A tryptophan on a short helix is the landmark of this site on the FeS cluster biogenesis domain-containing protein of Fundicoccus ignavus. Methionine, isoleucine and tyrosine share its helix, while nearby loops offer backbone groups and charged side chains.

Target sequence: MMELTFTEAAVSALSERHAVNQLSLFYDAGTEVCACANSGVFRLIANDNNDPYDTIIDTNLGQVKAQGWAMIYLDAHNVIDYSSDRHSFVLKSERGFLNLNLSLKVLPNETVASK

Starting minibinder, 79 residues: SLSREEVVERILRLIEEFMERAESEEEYEVAKFLYRRLRETGDVEEVLRLLERFIPYLGPKDRKFLREFRERVEEIVRQ

Predicted starting complex, target first:
Amino acid sequence: MMELTFTEAAVSALSERHAVNQLSLFYDAGTEVCACANSGVFRLIANDNNDPYDTIIDTNLGQVKAQGWAMIYLDAHNVIDYSSDRHSFVLKSERGFLNLNLSLKVLPNETVASK
Amino acid sequence: SLSREEVVERILRLIEEFMERAESEEEYEVAKFLYRRLRETGDVEEVLRLLERFIPYLGPKDRKFLREFRERVEEIVRQ
Repeated sequence: MMELTFTEAAVSALSERHAVNQLSLFYDAGTEVCACANSGVFRLIANDNNDPYDTIIDTNLGQVKAQGWAMIYLDAHNVIDYSSDRHSFVLKSERGFLNLNLSLKVLPNETVASK
Repeated sequence: SLSREEVVERILRLIEEFMERAESEEEYEVAKFLYRRLRETGDVEEVLRLLERFIPYLGPKDRKFLREFRERVEEIVRQ
């Protein structure tokens, strides 16, 4: 079973962005590729009610939705951290950095208050 | 017995076979990832560890397919 953990810095950064609910770890295969090109990238999505996901990862922030086939790109012990120097989330594992610029997309959760 | 380079090369050809047999974009992308990773690192044991961890996330058909792949990799390694 693979594990995914958010550091305190990542939790704080997500909380500041109101992005701790309905989290998905989405692998965006997004480009047409030849055998010589990179496949895709992981992204974090908050307030994600879309349904391309067929697996669940248990984390210290609760259940995070994911795509089962994309788990090949993770390791046994994965960590999402936030880098103040880079101003970005990072995804890392026992092998090192898997993604140095893990983007966060926060979807609308409900009708926003009148500004 | 085979040298490490010969083992890696045989496994790379096996992955190419699996890319041709892929029935979904997901299967193809997984095979492509394993190919690039093995070509870049030469680390056969990593390929086996990734497969063992990954296979349980798949449906029954894909699990059977990738278990076949793993068994064939193991056979090559024993040579």

The binder faces that tryptophan, the target's Trp69, mainly with helices 2 and 3. Each trial makes one or more substitutions in the baseline, the best binder design so far, and is compared with it. All structures and outcomes here come from computed predictions, not from measured affinities.

## Trial 1: positions 36, 57 and 58

The first variant is p.Arg36Asn/p.Tyr57Glu/p.Leu58Val. Binder Arg36 hydrogen-bonds to the target backbone from Ala35 to Ala37. Binder Tyr57 bonds to the backbone of target Met2 and rests on Gly68 and Met71, while binder Leu58 touches target Trp69.

Predicted binding is weaker, and no reliable bound arrangement emerges. All three side chains shrink, so lost contact is plausible, but the blame cannot be divided.

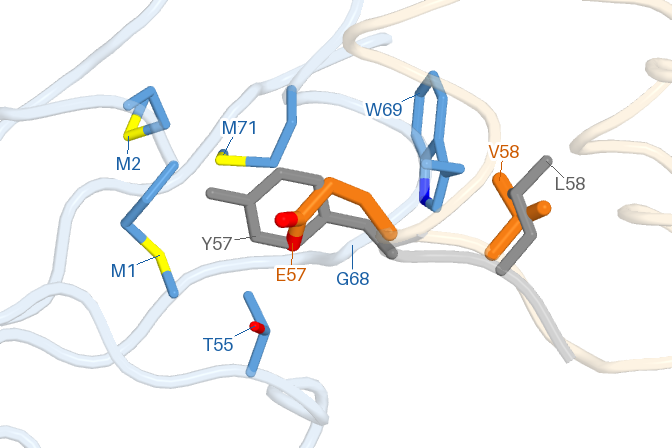
The p.Tyr57Glu/p.Leu58Val substitutions are laid onto the baseline pose near target Met2, Trp69 and Met71, with old side chains gray, new ones orange and target residues blue. Dashes in these pictures mark polar contacts in a single prediction; the text follows the consensus of the predictions, so the two can differ.

## Trial 2: position 36

On helix 2, p.Arg36Glu reverses the charge of the residue that bonds to the target's Ala35 to Ala37 loop. The result is a predicted loss, with the binder's placement uncertain. Glutamate cannot donate hydrogen bonds to backbone carbonyls, which probably matters while the design holds the loop this way.

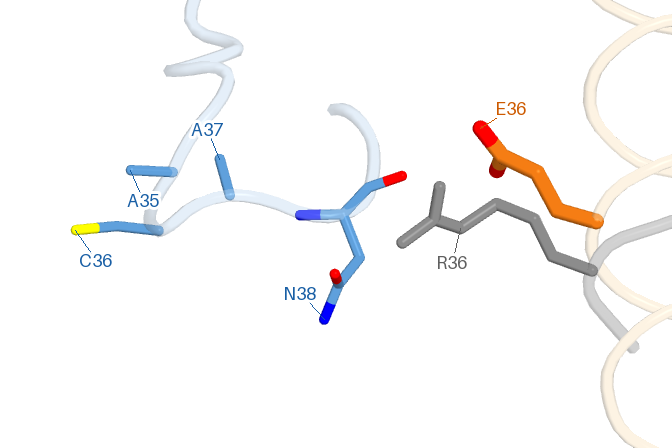
Binder p.Arg36Glu is shown beside target Ala35, Cys36 and Ala37.

## Trial 3: positions 32, 37 and 54

Next comes p.Lys32Val/p.Arg37Thr/p.Phe54Tyr. The lysine grazes target Val33 and Ser39, the arginine lies near target Arg95, and the phenylalanine covers target Trp69, Met71 and Ile72.

This variant is expected to be a weaker binder. Its contacts are unresolved. A hydroxyl may sit poorly on the hydrophobic patch, although the tyrosine is not tested alone.

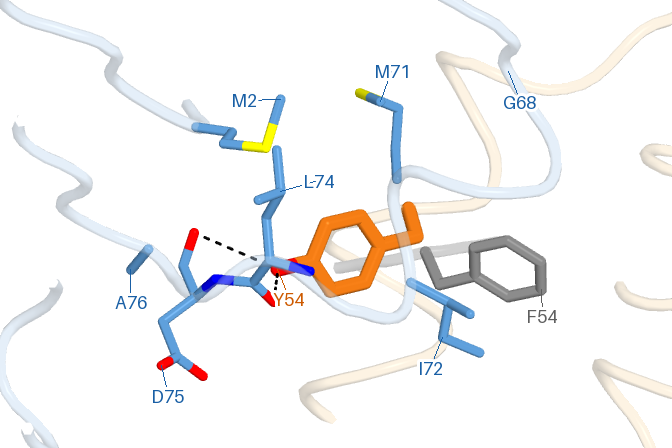
Binder p.Phe54Tyr appears with target Met71, Ile72 and Leu74.

## Trial 4: position 26

With p.Glu26Met, a helix 2 glutamate lying against target Trp69 becomes nonpolar. The substitution is predicted to be damaging, and yields no dependable complex. Methionine often suits an aromatic neighbour, but this position may need a charged tip that can face water.

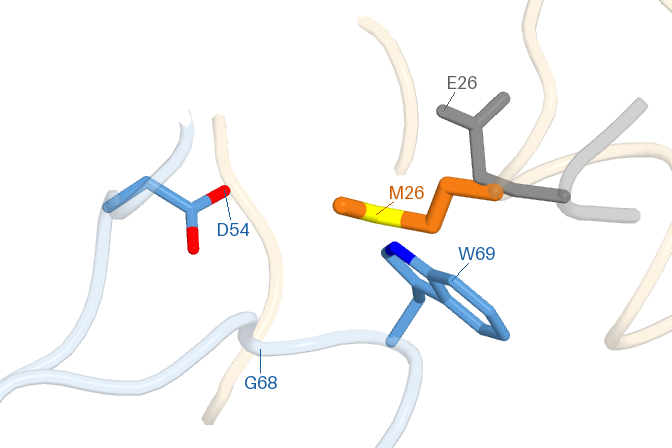
Binder p.Glu26Met is drawn with target Gly68 and Trp69.

## Trial 5: position 30

Binder Val30 rests on target Ile72, and p.Val30Leu enlarges it by one carbon. The variant is predicted to bind worse and cannot be placed with confidence. The space between the helices may be too tight for leucine.

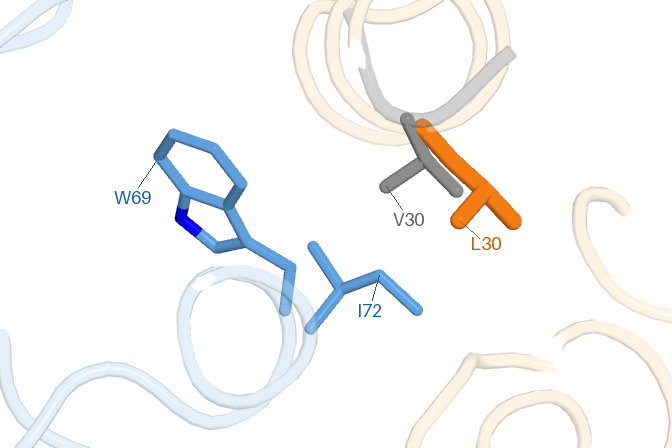
Target Trp69 and Ile72 are shown beside p.Val30Leu.

## Trial 6: positions 34 and 53

In p.Leu34Trp/p.Arg53Ile, the outgoing leucine touches target Ile72. The outgoing arginine lies along target Asp75 and Ala76, forming a salt bridge with the aspartate.

A predicted loss follows, without a trustworthy model of the new contacts. Crowding by tryptophan, removal of the arginine or both could be responsible.

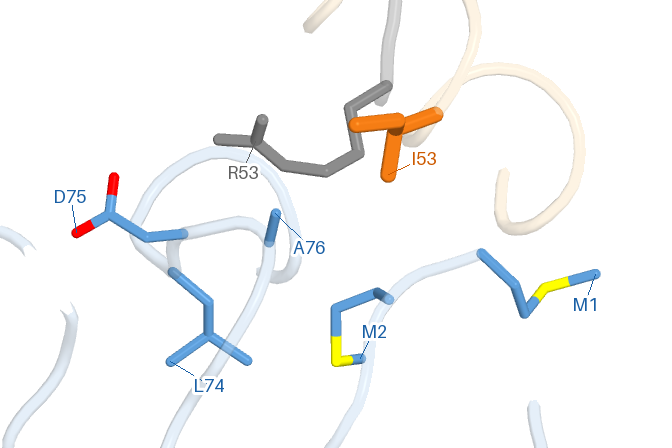
Binder p.Arg53Ile is shown near target Asp75 and Ala76.

## Trial 7: position 37

The substitution p.Arg37Gln removes a positive charge close to the target's positive Arg95. It is predicted to be tolerated, with no clear gain, and is not kept.

Glutamine only brushes Arg95. Elsewhere, binder Arg36 and Tyr57 lose their packing against target Ala37 and Gly68, respectively. Either the repulsion costs little, or these losses offset its relief.

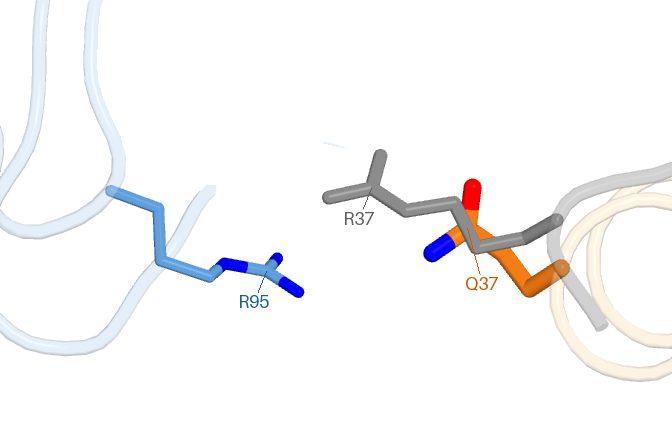
Binder p.Arg37Gln appears with target Arg95.

## Trial 8: position 53

On helix 3, p.Arg53Lys preserves the positive charge paired with target Asp75. Predicted binding is weaker, and the docking is uncertain. Charge alone seems insufficient: arginine's reach and flat guanidinium group may fit better along the target's Asp75 and Ala76.

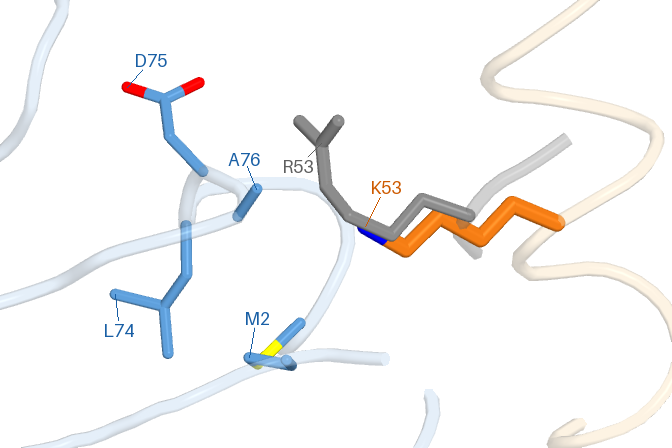
Target Leu74, Asp75 and Ala76 are drawn with p.Arg53Lys.

## Trial 9: position 53 again

With p.Arg53Ser, a small polar residue replaces the same partner of target Asp75 and Ala76. The variant is predicted to bind worse, with no well-defined binding mode. Serine is probably too short to reproduce arginine's contacts.

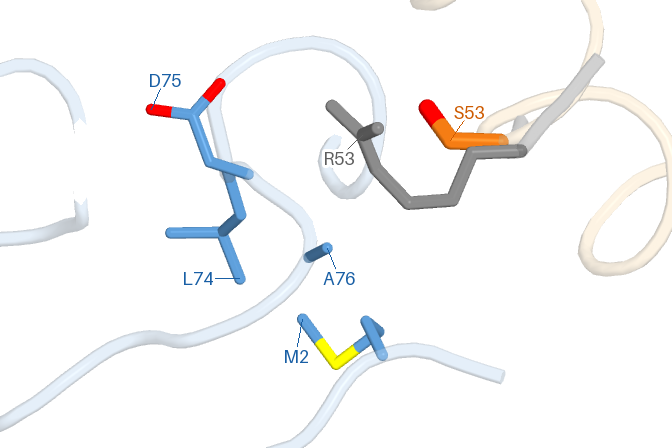
Binder p.Arg53Ser is laid onto the baseline pose near target Asp75 and Ala76.

## Trial 10: positions 33 and 54

Two aromatic residues change in p.Phe33Tyr/p.Phe54Leu. The first sits against target Ile72 and Tyr73, the second against target Trp69, Met71 and Ile72. The pair brings a predicted gain and becomes the baseline.

Both new residues keep those partners, although binder Arg36 loses its hydrogen bond to target Cys36, and binder Glu46 its salt bridge to target Arg95. Leucine may fit the patch more easily, or tyrosine may suit its polar edge, but the contacts do not settle the cause.

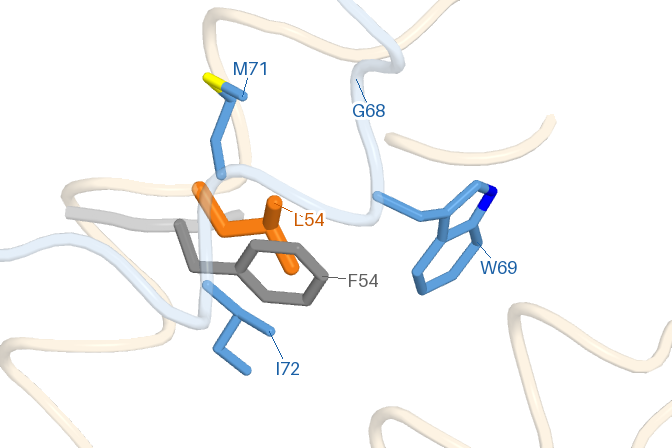
Binder p.Phe54Leu is shown with target Trp69, Met71 and Ile72.

## Trial 11: position 29

In the baseline, binder Glu29 only skims target Tyr73, and p.Glu29Leu makes it hydrophobic. This is predicted to be advantageous and is carried forward.

Leucine makes just glancing contact with target Ala29 and Tyr73, so new packing explains little. The benefit may come from removing a charge beside a nonpolar surface.

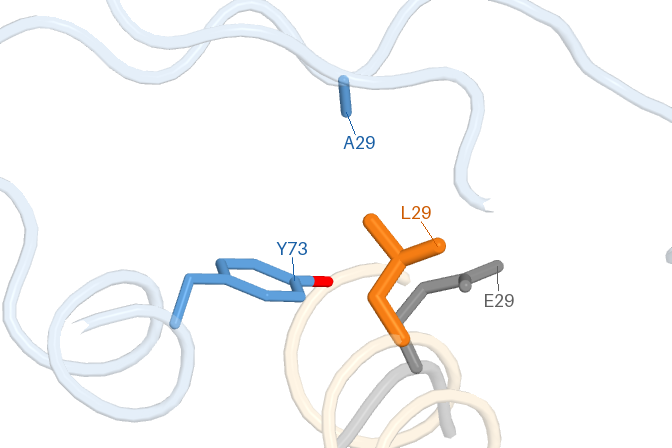
Target Ala29 and Tyr73 appear beside binder p.Glu29Leu.

## Trial 12: position 26

The substitution p.Glu26Val puts a short, branched side chain where glutamate meets target Trp69. Predicted binding is much weaker, and no credible complex forms in the model. Like methionine, valine lacks a charged tip, and its shorter reach and poorer helix propensity may add to the cost.

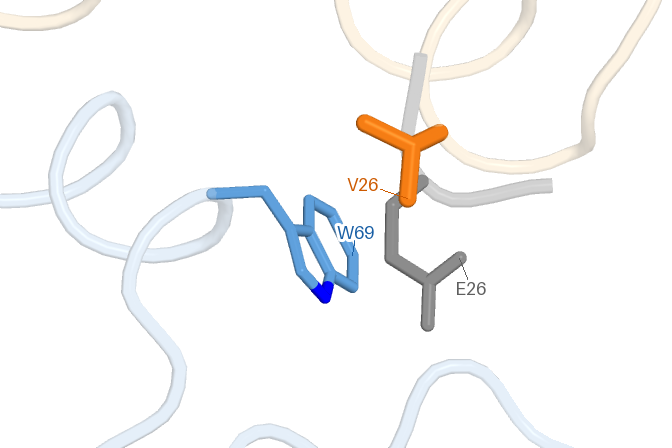
Binder p.Glu26Val is drawn next to target Trp69.

## Trial 13: position 50

Binder Leu50, on helix 3, scarcely reaches target Ile72 and Leu74, and p.Leu50Arg makes it longer and charged. The variant is expected to be a stronger binder and becomes the baseline.

Arginine hydrogen-bonds to the backbone of both residues, leans on Ile72 and forms a salt bridge with target Asp75. Binder Leu34 also regains contact with that isoleucine. These interactions apparently outweigh any repulsion from nearby target Arg95.

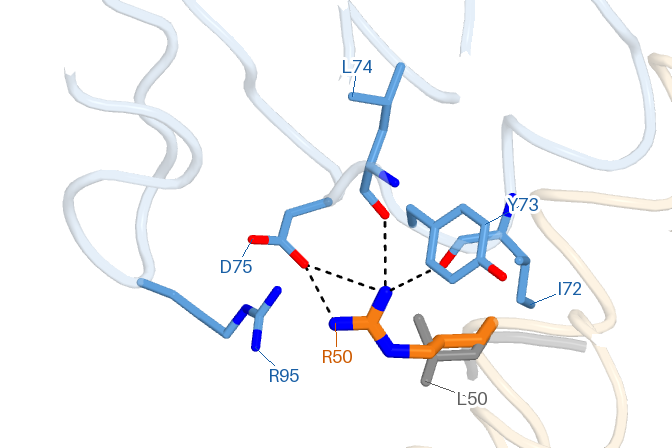
Binder p.Leu50Arg is shown among target Ile72, Leu74, Asp75 and Arg95.

## Trial 14: position 54

With p.Leu54Lys, a charge replaces the leucine nestled against target Trp69, Met71 and Ile72. The predicted loss is large, and the binder has no dependable placement. Burying an amino group here probably strips away its water without supplying a partner.

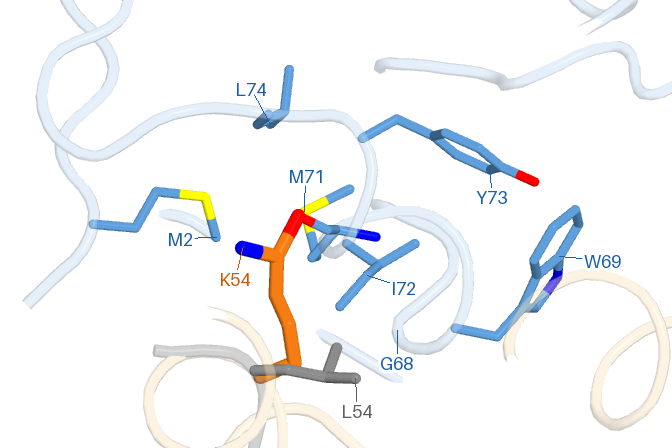
Target Trp69, Met71 and Ile72 are drawn with p.Leu54Lys.

## Trial 15: positions 25 and 32

Two helix 2 charges reverse in p.Glu25Arg/p.Lys32Glu. The outgoing glutamate grazes target Ala29, and the lysine now rests on target Ala37. Predicted binding is about unchanged, so the baseline stays.

Binder Arg25 lies against target Ala29 and bonds to the backbone there and at Gly30, while binder Glu32 only brushes target Asn38. Target Trp69 gains contact with binder Leu29 but loses binder Glu27, Leu58 and Asp62. Gains and losses may cancel.

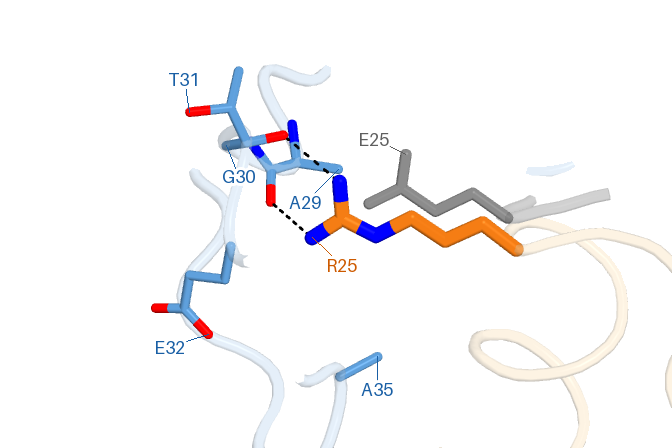
Binder p.Glu25Arg appears with target Ala29 and Gly30.

## Trial 16: positions 33 and 50

In p.Tyr33Ile/p.Arg50Tyr, the outgoing tyrosine touches target Ile72 and Tyr73 and now hydrogen-bonds to target Arg95. The arginine holds the target's Asp75 and the backbone of Ile72 and Leu74.

The variant is predicted to bind far worse, and its contacts cannot be read reliably. Neither replacement can reproduce all the old polar interactions, so either may contribute.

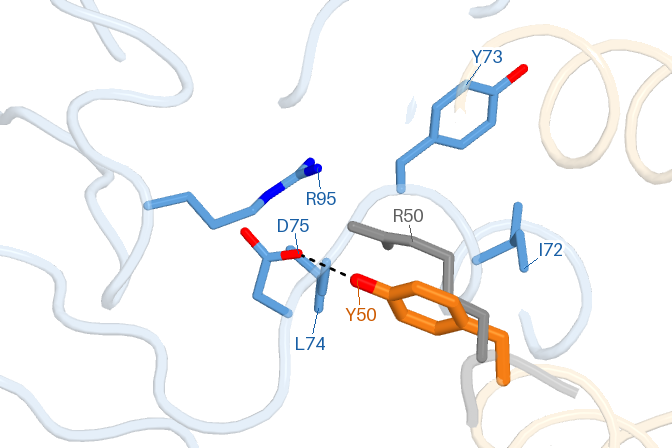
Binder p.Arg50Tyr is shown near target Ile72, Asp75 and Arg95.

## Trial 17: positions 25, 36 and 66

This trial combines p.Glu25Arg/p.Arg36Glu/p.Leu66Phe. Binder Glu25 and Arg36 make only faint contact with target Ala29 and Asn38, respectively, and Leu66 on binder helix 4 touches target Trp69. Predicted binding is stronger, and all three substitutions are kept.

Binder Arg25 rests on target Ala29 and bonds to the target backbone at Ala29, Gly30 and Glu32. The other two new residues make no lasting target contact. Target Trp69 gains binder Leu29 but loses binder Glu27 and Asp62, and binder Leu58 leaves target Gly68.

The new backbone bonds could explain the gain, though no substitution is isolated. Unlike in trial 2, binder Arg36 is no longer holding the target loop, which may make it dispensable.

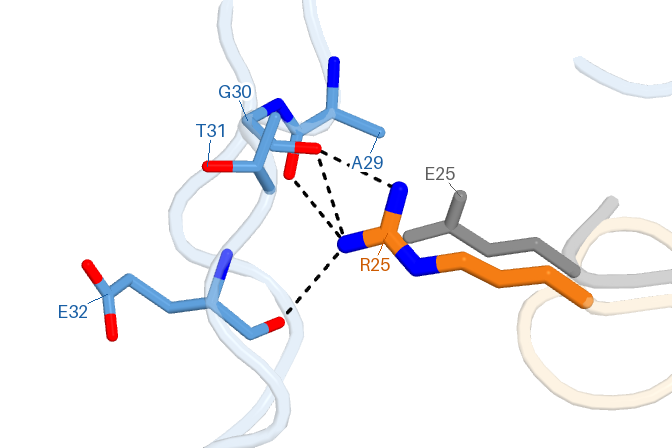
Binder p.Glu25Arg is drawn with target Ala29, Gly30, Thr31 and Glu32.

## Trial 18: position 26

The substitution p.Glu26Arg reverses the charge lying against target Trp69. It is predicted to be tolerated without a clear gain, leaving the baseline in place.

Arginine keeps the tryptophan contact. Taken with methionine and valine, this suggests that a long side chain with a charged end matters more than the sign of the charge.

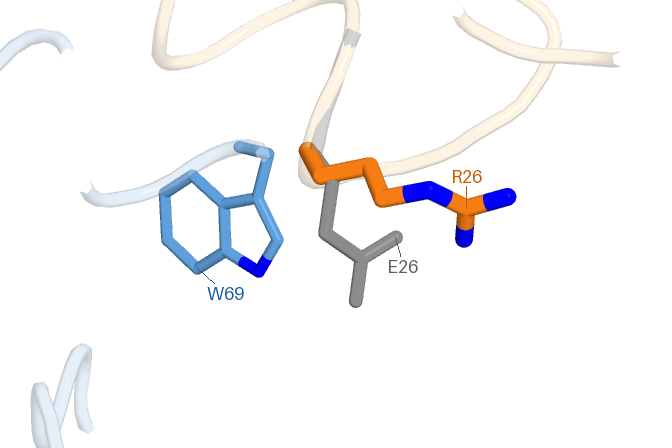
Target Trp69 is shown beside p.Glu26Arg.

## The resulting design

The best design comes from trial 17 and is predicted to bind far better than the start, with a confidently modelled interface. It carries p.Glu25Arg/p.Glu29Leu/p.Phe33Tyr/p.Arg36Glu/p.Leu50Arg/p.Phe54Leu/p.Leu66Phe.

Final sequence: SLSREEVVERILRLIEEFMERAESREEYLVAKYLYERLRETGDVEEVLRRLERLIPYLGPKDRKFFREFRERVEEIVRQ

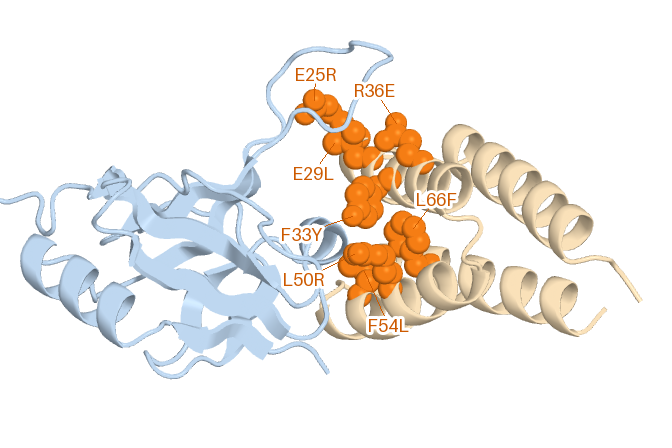
The whole final complex shows the target in pale blue, the binder in pale orange and the side chains that differ from the start as orange spheres.

## What the target wants

The predictions favor a closely fitted hydrophobic surface over target Trp69, Met71, Ile72 and Tyr73. The binder supplies leucines at 29, 34, 54 and 58, a compact valine at 30 and tyrosines at 33 and 57. Beside the tryptophan, binder position 26 does best with a long, charged residue.

Around this core, they favor arginines that reach the target's loops. Binder Arg50 bonds to the backbone and to target Asp75, with binder Arg53 lying alongside that aspartate. Binder Arg25 engages the backbone around target Gly30, although its support comes only from combined substitutions.

The binder changes to avoid, on these predictions, are lysine at 54, extra bulk at 30, nonpolar residues at 26 and replacement of Arg53, even by lysine. Removing Tyr33 and Arg50 together is also strongly disfavored.